Engineer: The target is a universal stress protein from Anaerovibrio.

Target sequence: MCKILVPVDGSEESEKAIEQAVRLAKLEPGKLIFMYVVNIQQAAISVHLCQEIIDSLTEEGNRILGEIKESLPEGLECETVLDVGIPYEKIVDYAKDNATDLIVMGSRGLSLVEGILMGSVSRNVLEQAPCSVLIAK

Starting minibinder: DEEELIVAFLALVLRILPRLRERAKERGAGSPVVAIIYDDDENGEITLTVILRFGGEFASYELDEADVRNPDRTIAELEEALDDLPDRVRRR

This is the structural model for those sequences.
């Protein structure tokens, strides 16, 4: 059984990642793990209301994860995970701690890796992941 | 059509991942696989790029529709290329 980690953030890029992960799960039955990371670097910029901002982003993350779970085709095994921290660190740590077989994620950004445009989160995940990474663009 | 082509690329990825991971481990390299599905606004071209990580360096291989239509050959070619990668990574 293949464990596929799918980091999500509600963006169109993450929706493309979800789409590819669902296709993969239909091809070879496995478990989809949708992960939302509340990015504390952005919350920390809002100095005096940091916890209220974290709570609000947590509610939004749980809403996004819930919508994904409700929208999945029946018969697909899935799990949702919400974490708080630096996105690429939490993604890599989860993959290590849970023996993830594949990370499927979207990417938007202006950084190049081997001539391919990537965002900073996906670039850092690709550099540090303990498993293969599929980038859906 | 495009859906069938995308599914064929993904099926190839599923066949490639465990074989390349085993070969990369034996050669002391990491093996992230990157599939980049590029939708050109004008033509909608689809490309699969396989990227392997080696001690902080990357090596990439672009696959096209002909490669996906010949999966056994493509896998053999990638395994051959992987066998050479430690030498190229050390020199770069």
């Amino acid at each position: 059984m293949c464990k596929i980690l799918v980091p999500v953030d509600g963006s169109e890029e993450s929706e493309k990642a979800i789409e590819q992960a669902v296709r993969l799960a239909k091809l070879e039955p496995g478990k989809l793990i949708f992960m939302y990371v509340v990015n504390i670097q952005q919350a920390a910029i809002s100095v005096h209301l940091c916890q209220e901002i974290i709570d609000s982003l947590t509610e939004e993350g749980n809403r996004i994860l819930g919508e994904i779970k409700e929208s999945l085709p029946e018969g697909l095994e899935c799990e949702t995970v919400l974490d708080v921290g630096i996105p690429y660190e939490k993604i890599v740590d989860y993959a290590k701690d849970n023996a993830t077989d594949l990370i499927v994620m979207g990417s938007r950004g202006l950084s190049l890796v081997e001539g391919i445009l990537m965002g900073s989160v996906s670039r850092n995940v690709l550099e540090q992941a303990p498993c293969s990474v599929l980038i859906a663009k | 059509d495009e859906e069938e082509l995308i599914v064929a690329f993904l099926a190839l990825v599923l066949r490639i991942l465990p074989r390349l991971r085993e070969r990369a481990k034996e050669r002391g390299a990491g093996s992230p696989v990157v599939a980049i599905i590029y939708d050109d606004d004008e033509n909608g071209e689809i490309t699969l790029t396989v990227i392997l990580r080696f001690g902080g360096e990357f090596a990439s291989y672009e696959l096209d529709e002909a490669d996906v239509r010949n999966p056994d050959r493509t896998i053999a070619e990638l395994e051959e290329a992987l066998d050479d990668l430690p030498d190229r990574v050390r020199r770069r």

All structures and outcomes here are computed predictions, with nothing measured in a lab.

The first trial changes the binder's S to L at position 31 and I to D at position 36. Loop residue S31 grazes target S132, and I36, in the first strand, packs against target I116 and K137. What happens?

Analyst: Predicted affinity is lower. L31 meets target P130 and C131, while D36 hydrogen-bonds to target Q20 and pairs backbones with I135 and K137. Losing nonpolar packing may outweigh those bonds, though either mutation could be responsible.

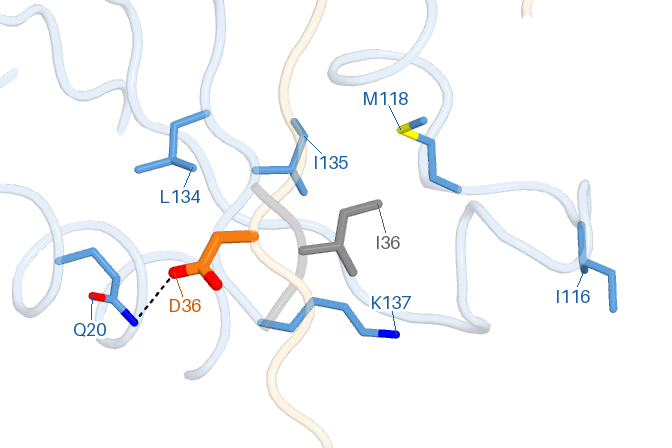
I to D at position 36 near target Q20, I116 and K137, with the old side chain gray, the new orange and target residues blue. Dashes in these pictures mark polar contacts in a single prediction; the discussion ignores those that don't recur across predictions.

Engineer: What about L to W at position 17? This first-helix leucine rests on target L102 and S132.

Analyst: The modelled interaction gets weaker. W17 leaves L102 for target P130 and C131, the binder shifts, and its E3 loses a salt bridge to target R23. Tryptophan is probably too bulky here.

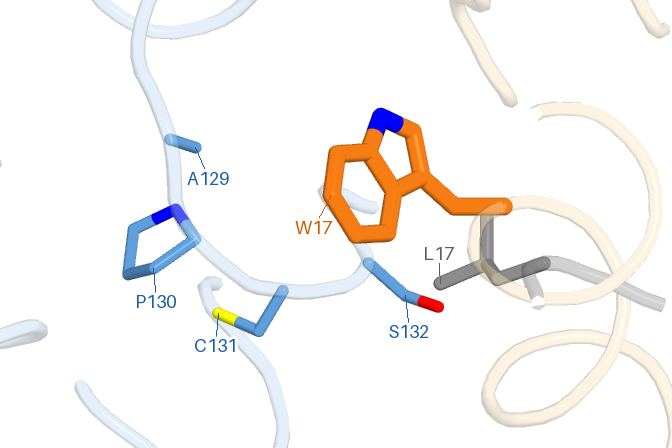
L to W at position 17 near target P130, C131 and S132, with the old binder overlaid on the new pose.

Engineer: And I to E at position 37 with R to K at position 69? Strand residue I37 brushes target Q20, I135 and K137; R69, in the second helix, has no stable contact.

Analyst: The pair lowers predicted affinity. E37 gains a salt bridge with target K137 and a hydrogen bond to S111, while K69 stays unengaged. Stripping water from glutamate may cost more than those bonds return.

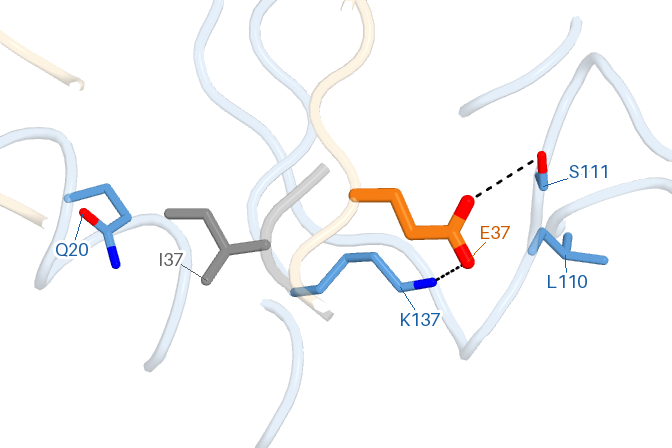
I to E at position 37, beside target S111 and K137.

Engineer: Next is A to E at position 35 with I to L at position 51. A35 packs on target L134 and pairs backbones with I135; second-strand I51 skims target I116 and M118.

Analyst: Predicted affinity is far lower, and the binder cannot be placed reliably. A charge against that nonpolar strand is a plausible but unisolated cause.

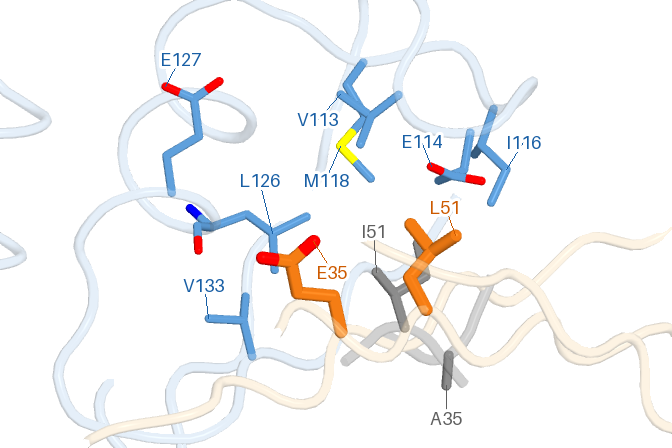
A to E at position 35 and I to L at position 51, overlaid on the earlier pose near target I116, M118 and V133.

Engineer: Suppose S to D at position 31 accompanies I to E at position 37, replacing those light contacts with target S132 and around K137?

Analyst: The modelled interaction gets much weaker. D31 only grazes target P130, and the binder shifts. E37 again bridges to target K137 and new backbone bonds form, so the contacts don't readily explain the loss.

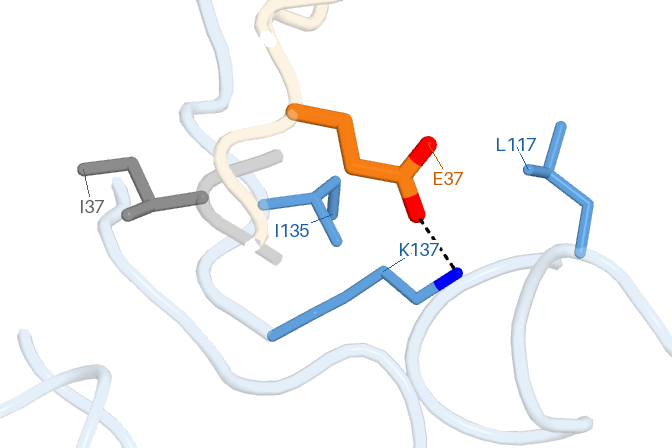
I to E at position 37 near target I135 and K137, with the old binder overlaid on the new pose.

Engineer: How about Y to F at position 38, a first-strand residue without lasting target contact?

Analyst: Predicted affinity is higher, and this becomes the parent sequence. F38 pairs backbones with target I135 and K137, and binder V13 reaches target L134. Removing the polar hydroxyl may help the strand settle.

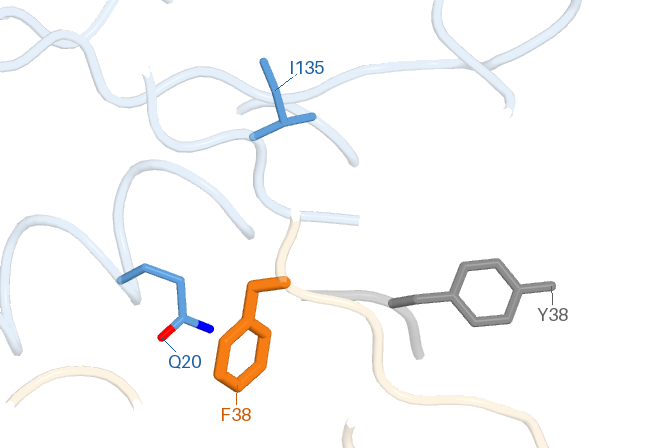
Y to F at position 38 near target Q20 and I135, with the old binder overlaid on the new pose.

Engineer: Then F to V at position 38, where the backbone now bonds to target I135 and K137?

Analyst: Predicted affinity is about the same, so F38 stays. V38 holds no persistent contact, suggesting that neither the ring nor those particular bonds are essential.

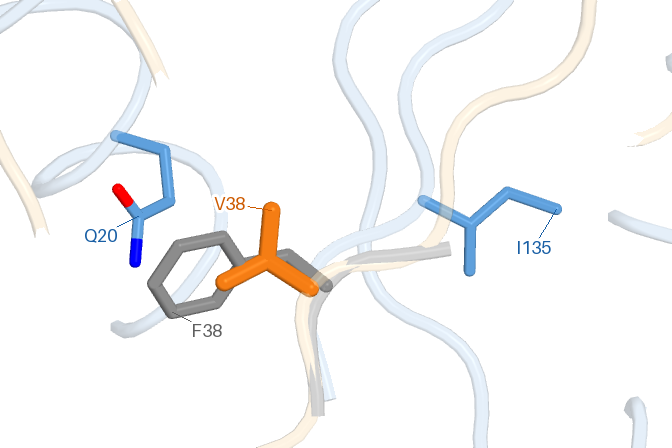
F to V at position 38, near target Q20 and I135.

Engineer: What of A to N at position 59, in the third strand, just brushing target E114?

Analyst: The modelled interaction hardly changes, and the parent sequence stands. N59 finds no partner and binder F58 loses its packing on target E114 and L126, so that packing may contribute little.

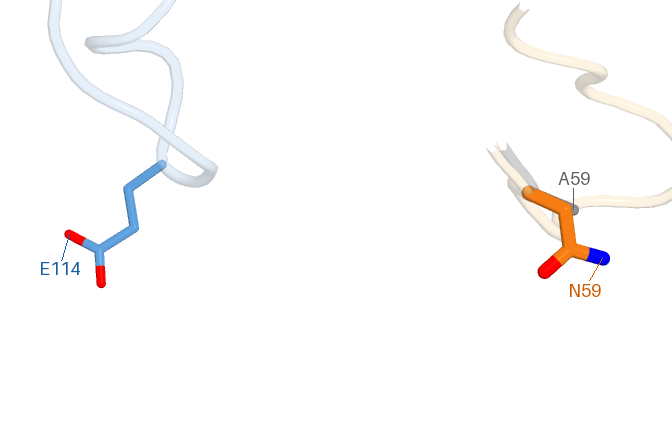
A to N at position 59, near target E114.

Engineer: Take V to E at position 33 with F to Y at position 58. V33 lightly touches the target around S132 and V133; F58 lies against target E114 and L126.

Analyst: Predicted affinity holds roughly level, and neither is kept. E33 grazes target E127, Y58 retains E114, and binder D39 bridges to target K137. Both positions may tolerate polarity, or the effects may cancel.

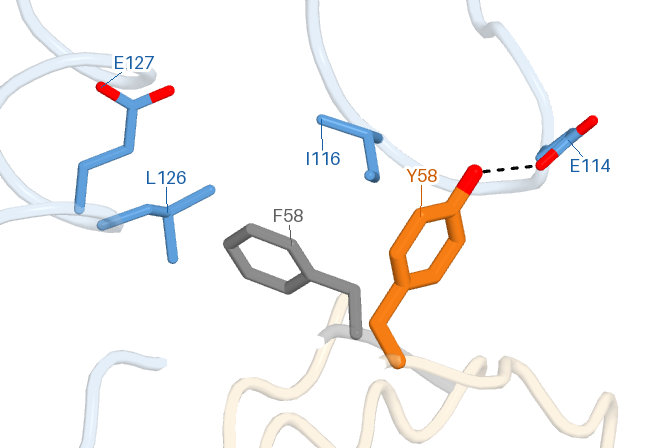
F to Y at position 58, near target E114, L126 and E127.

Engineer: In the first helix, what about E to W at position 3 with V to L at position 13? E3 salt-bridges target R23, and V13 contacts target L134.

Analyst: Predicted affinity falls sharply, with no dependable pose. Removing the charge pair or crowding L134 could each explain it.

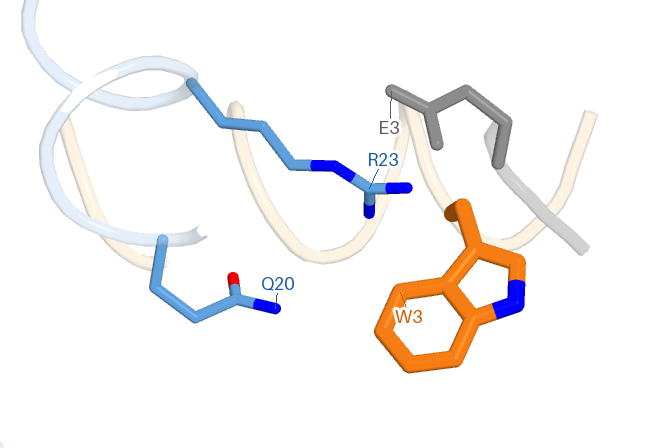
E to W at position 3, near target Q20 and R23.

Engineer: And L to F at position 17 with F to Y at position 58? The leucine touches target L102 and S132, the phenylalanine E114 and L126.

Analyst: The modelled interaction gets stronger, and both enter the parent sequence. F17 keeps those contacts and adds target L134, while Y58 only skims target E127. The ring may fill the hydrophobic patch without tryptophan's excess bulk, though it isn't tested alone.

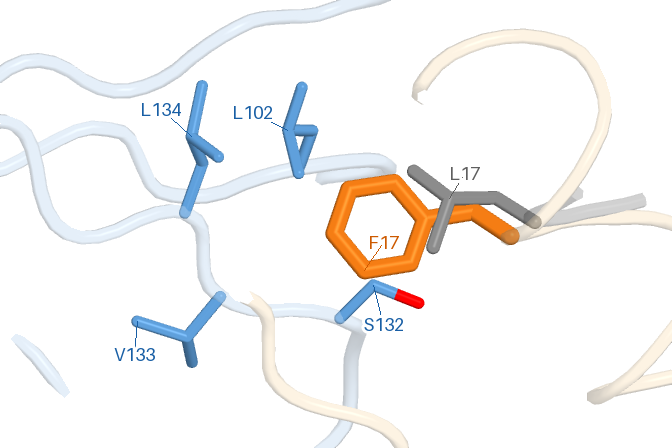
L to F at position 17, beside target L102, S132 and L134.

Engineer: Now F to Y at position 17, on that same patch, with R to Y at position 53. Second-strand R53 packs on target E127 and hydrogen-bonds to its backbone.

Analyst: Predicted affinity comes out lower. Y17 trades target L134 for D101, and Y53 loses touch. The hydroxyl may suit the patch poorly, or the arginine's bond may be missed.

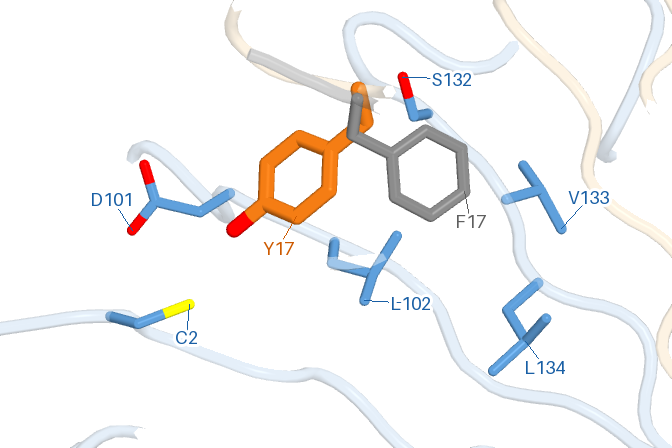
F to Y at position 17, near target D101, L102 and L134.

Engineer: What about E to R at position 3, target R23's salt-bridge partner, with I to L at position 37, which sits against target I135 and K137?

Analyst: The modelled interaction weakens greatly. L37 keeps both contacts, but R3 has none, the binder shifts, and its L10 leaves target R23. Repulsion between the arginines is a likely contributor.

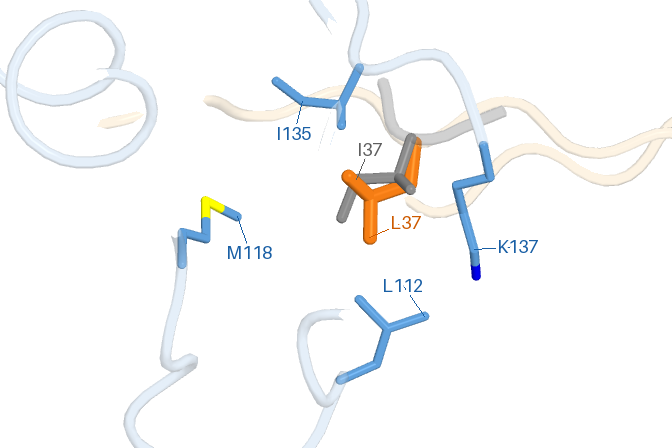
I to L at position 37, near target I135 and K137.

Engineer: Consider L to K at position 5 with V to L at position 7, both in the first helix. L5 has no regular target contact; V7 rests on target L27.

Analyst: Predicted affinity rises, and both join the parent sequence. The longer L7 spans target R23 and L27, plausibly improving packing. K5 touches nothing consistently, but its share is unknown.

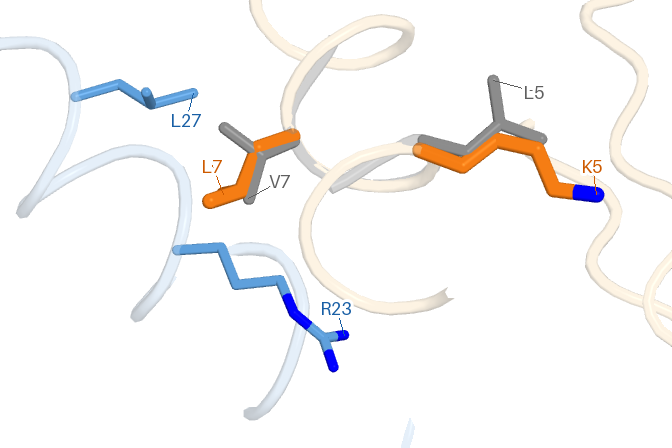
V to L at position 7 and L to K at position 5, with target R23 and L27.

Engineer: And P to R at position 18 with Y to T at position 58? First-helix P18 makes no sustained contact, and Y58 grazes target G115 and E127.

Analyst: Together they make the modelled interaction stronger, updating the parent sequence. R18 salt-bridges target E28, and T58 hydrogen-bonds to target E114. Either may help, as might removing proline from a helix.

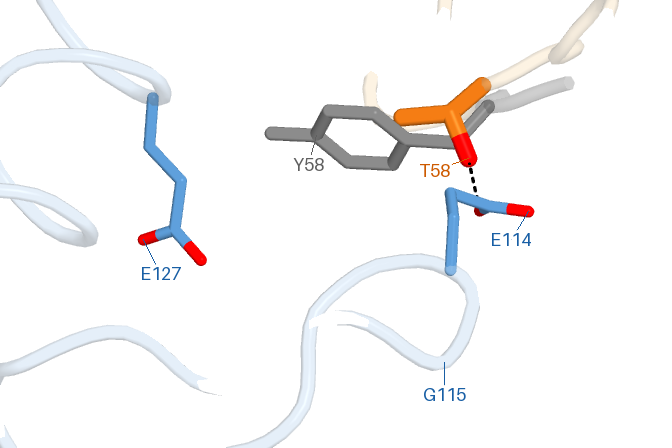
Y to T at position 58, near target E114, G115 and E127.

Engineer: What about I to E at position 37 with T to F at position 58? I37 now packs against target I116, M118, I135 and K137, and T58 has that E114 bond.

Analyst: Predicted affinity is lower, so neither is kept. E37 bonds to target S111 and K137 but loses I116 and M118, and F58 finds no partner. Lost packing and the lost hydrogen bond may both matter.

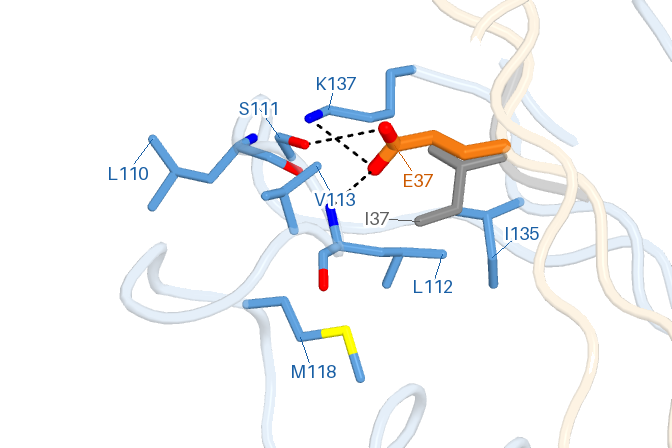
I to E at position 37, near target S111, M118, I135 and K137.

Engineer: And F to Q at position 38, whose backbone pairs with target I135 and K137?

Analyst: The modelled interaction gets weaker. Q38 keeps that pairing and hydrogen-bonds to target Q20, but binder D40 loses its backbone bond to K137. With phenylalanine and valine ahead of tyrosine and glutamine in their comparisons, this position seems to prefer nonpolar side chains.

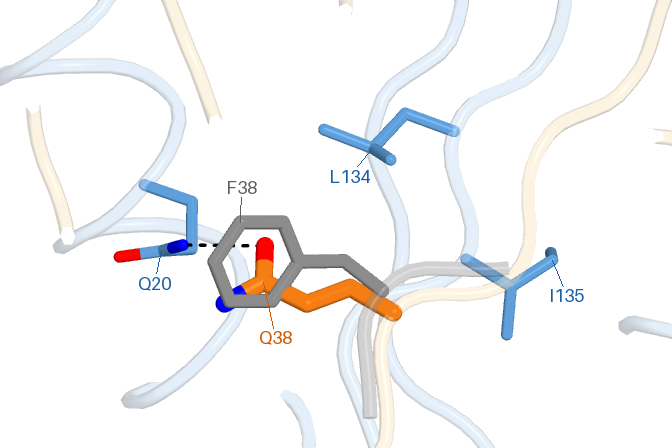
F to Q at position 38, near target Q20, L134 and I135.

Engineer: Which design is best overall?

Analyst: The parent sequence carrying K5, L7, F17, R18, F38 and T58. Its predicted affinity is far higher than the start's, and its modelled interface is confident.

Final sequence: DEEEKILAFLALVLRIFRRLRERAKERGAGSPVVAIIFDDDENGEITLTVILRFGGETASYELDEADVRNPDRTIAELEEALDDLPDRVRRR

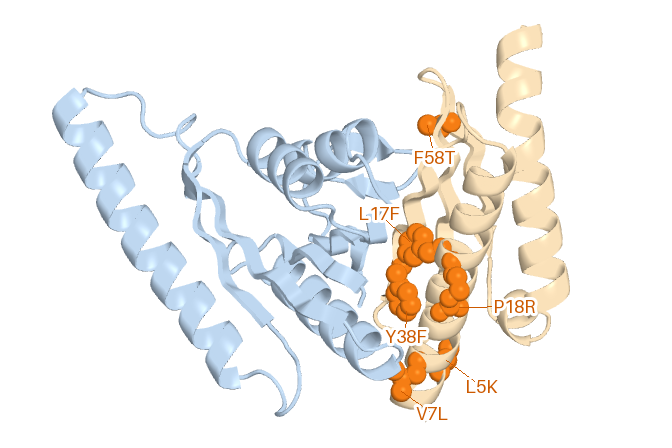
The final complex, with the target pale blue, the binder pale orange and side chains differing from the start as orange spheres.

Engineer: What does this target want from a binder?

Analyst: The predictions favor a strand pairing backbones with target V133, I135 and K137, with nonpolar binder residues at 35 through 38. Beside it, a helix lays L7, L10 and L14 across target R23, L24 and L27, and F17 against L102 and L134. Polar partners surround that core: binder E3 for target R23, R18 for E28, R53 for the L126 and E127 backbone, and T58 and S60 for E114.

They disfavor tryptophan at binder position 17 and polar side chains at 38. Variants with acids at 35 through 37, or without E3 or R53, also fare worse, though each carries a second mutation. A new salt bridge or hydrogen bond alone does not ensure higher predicted affinity.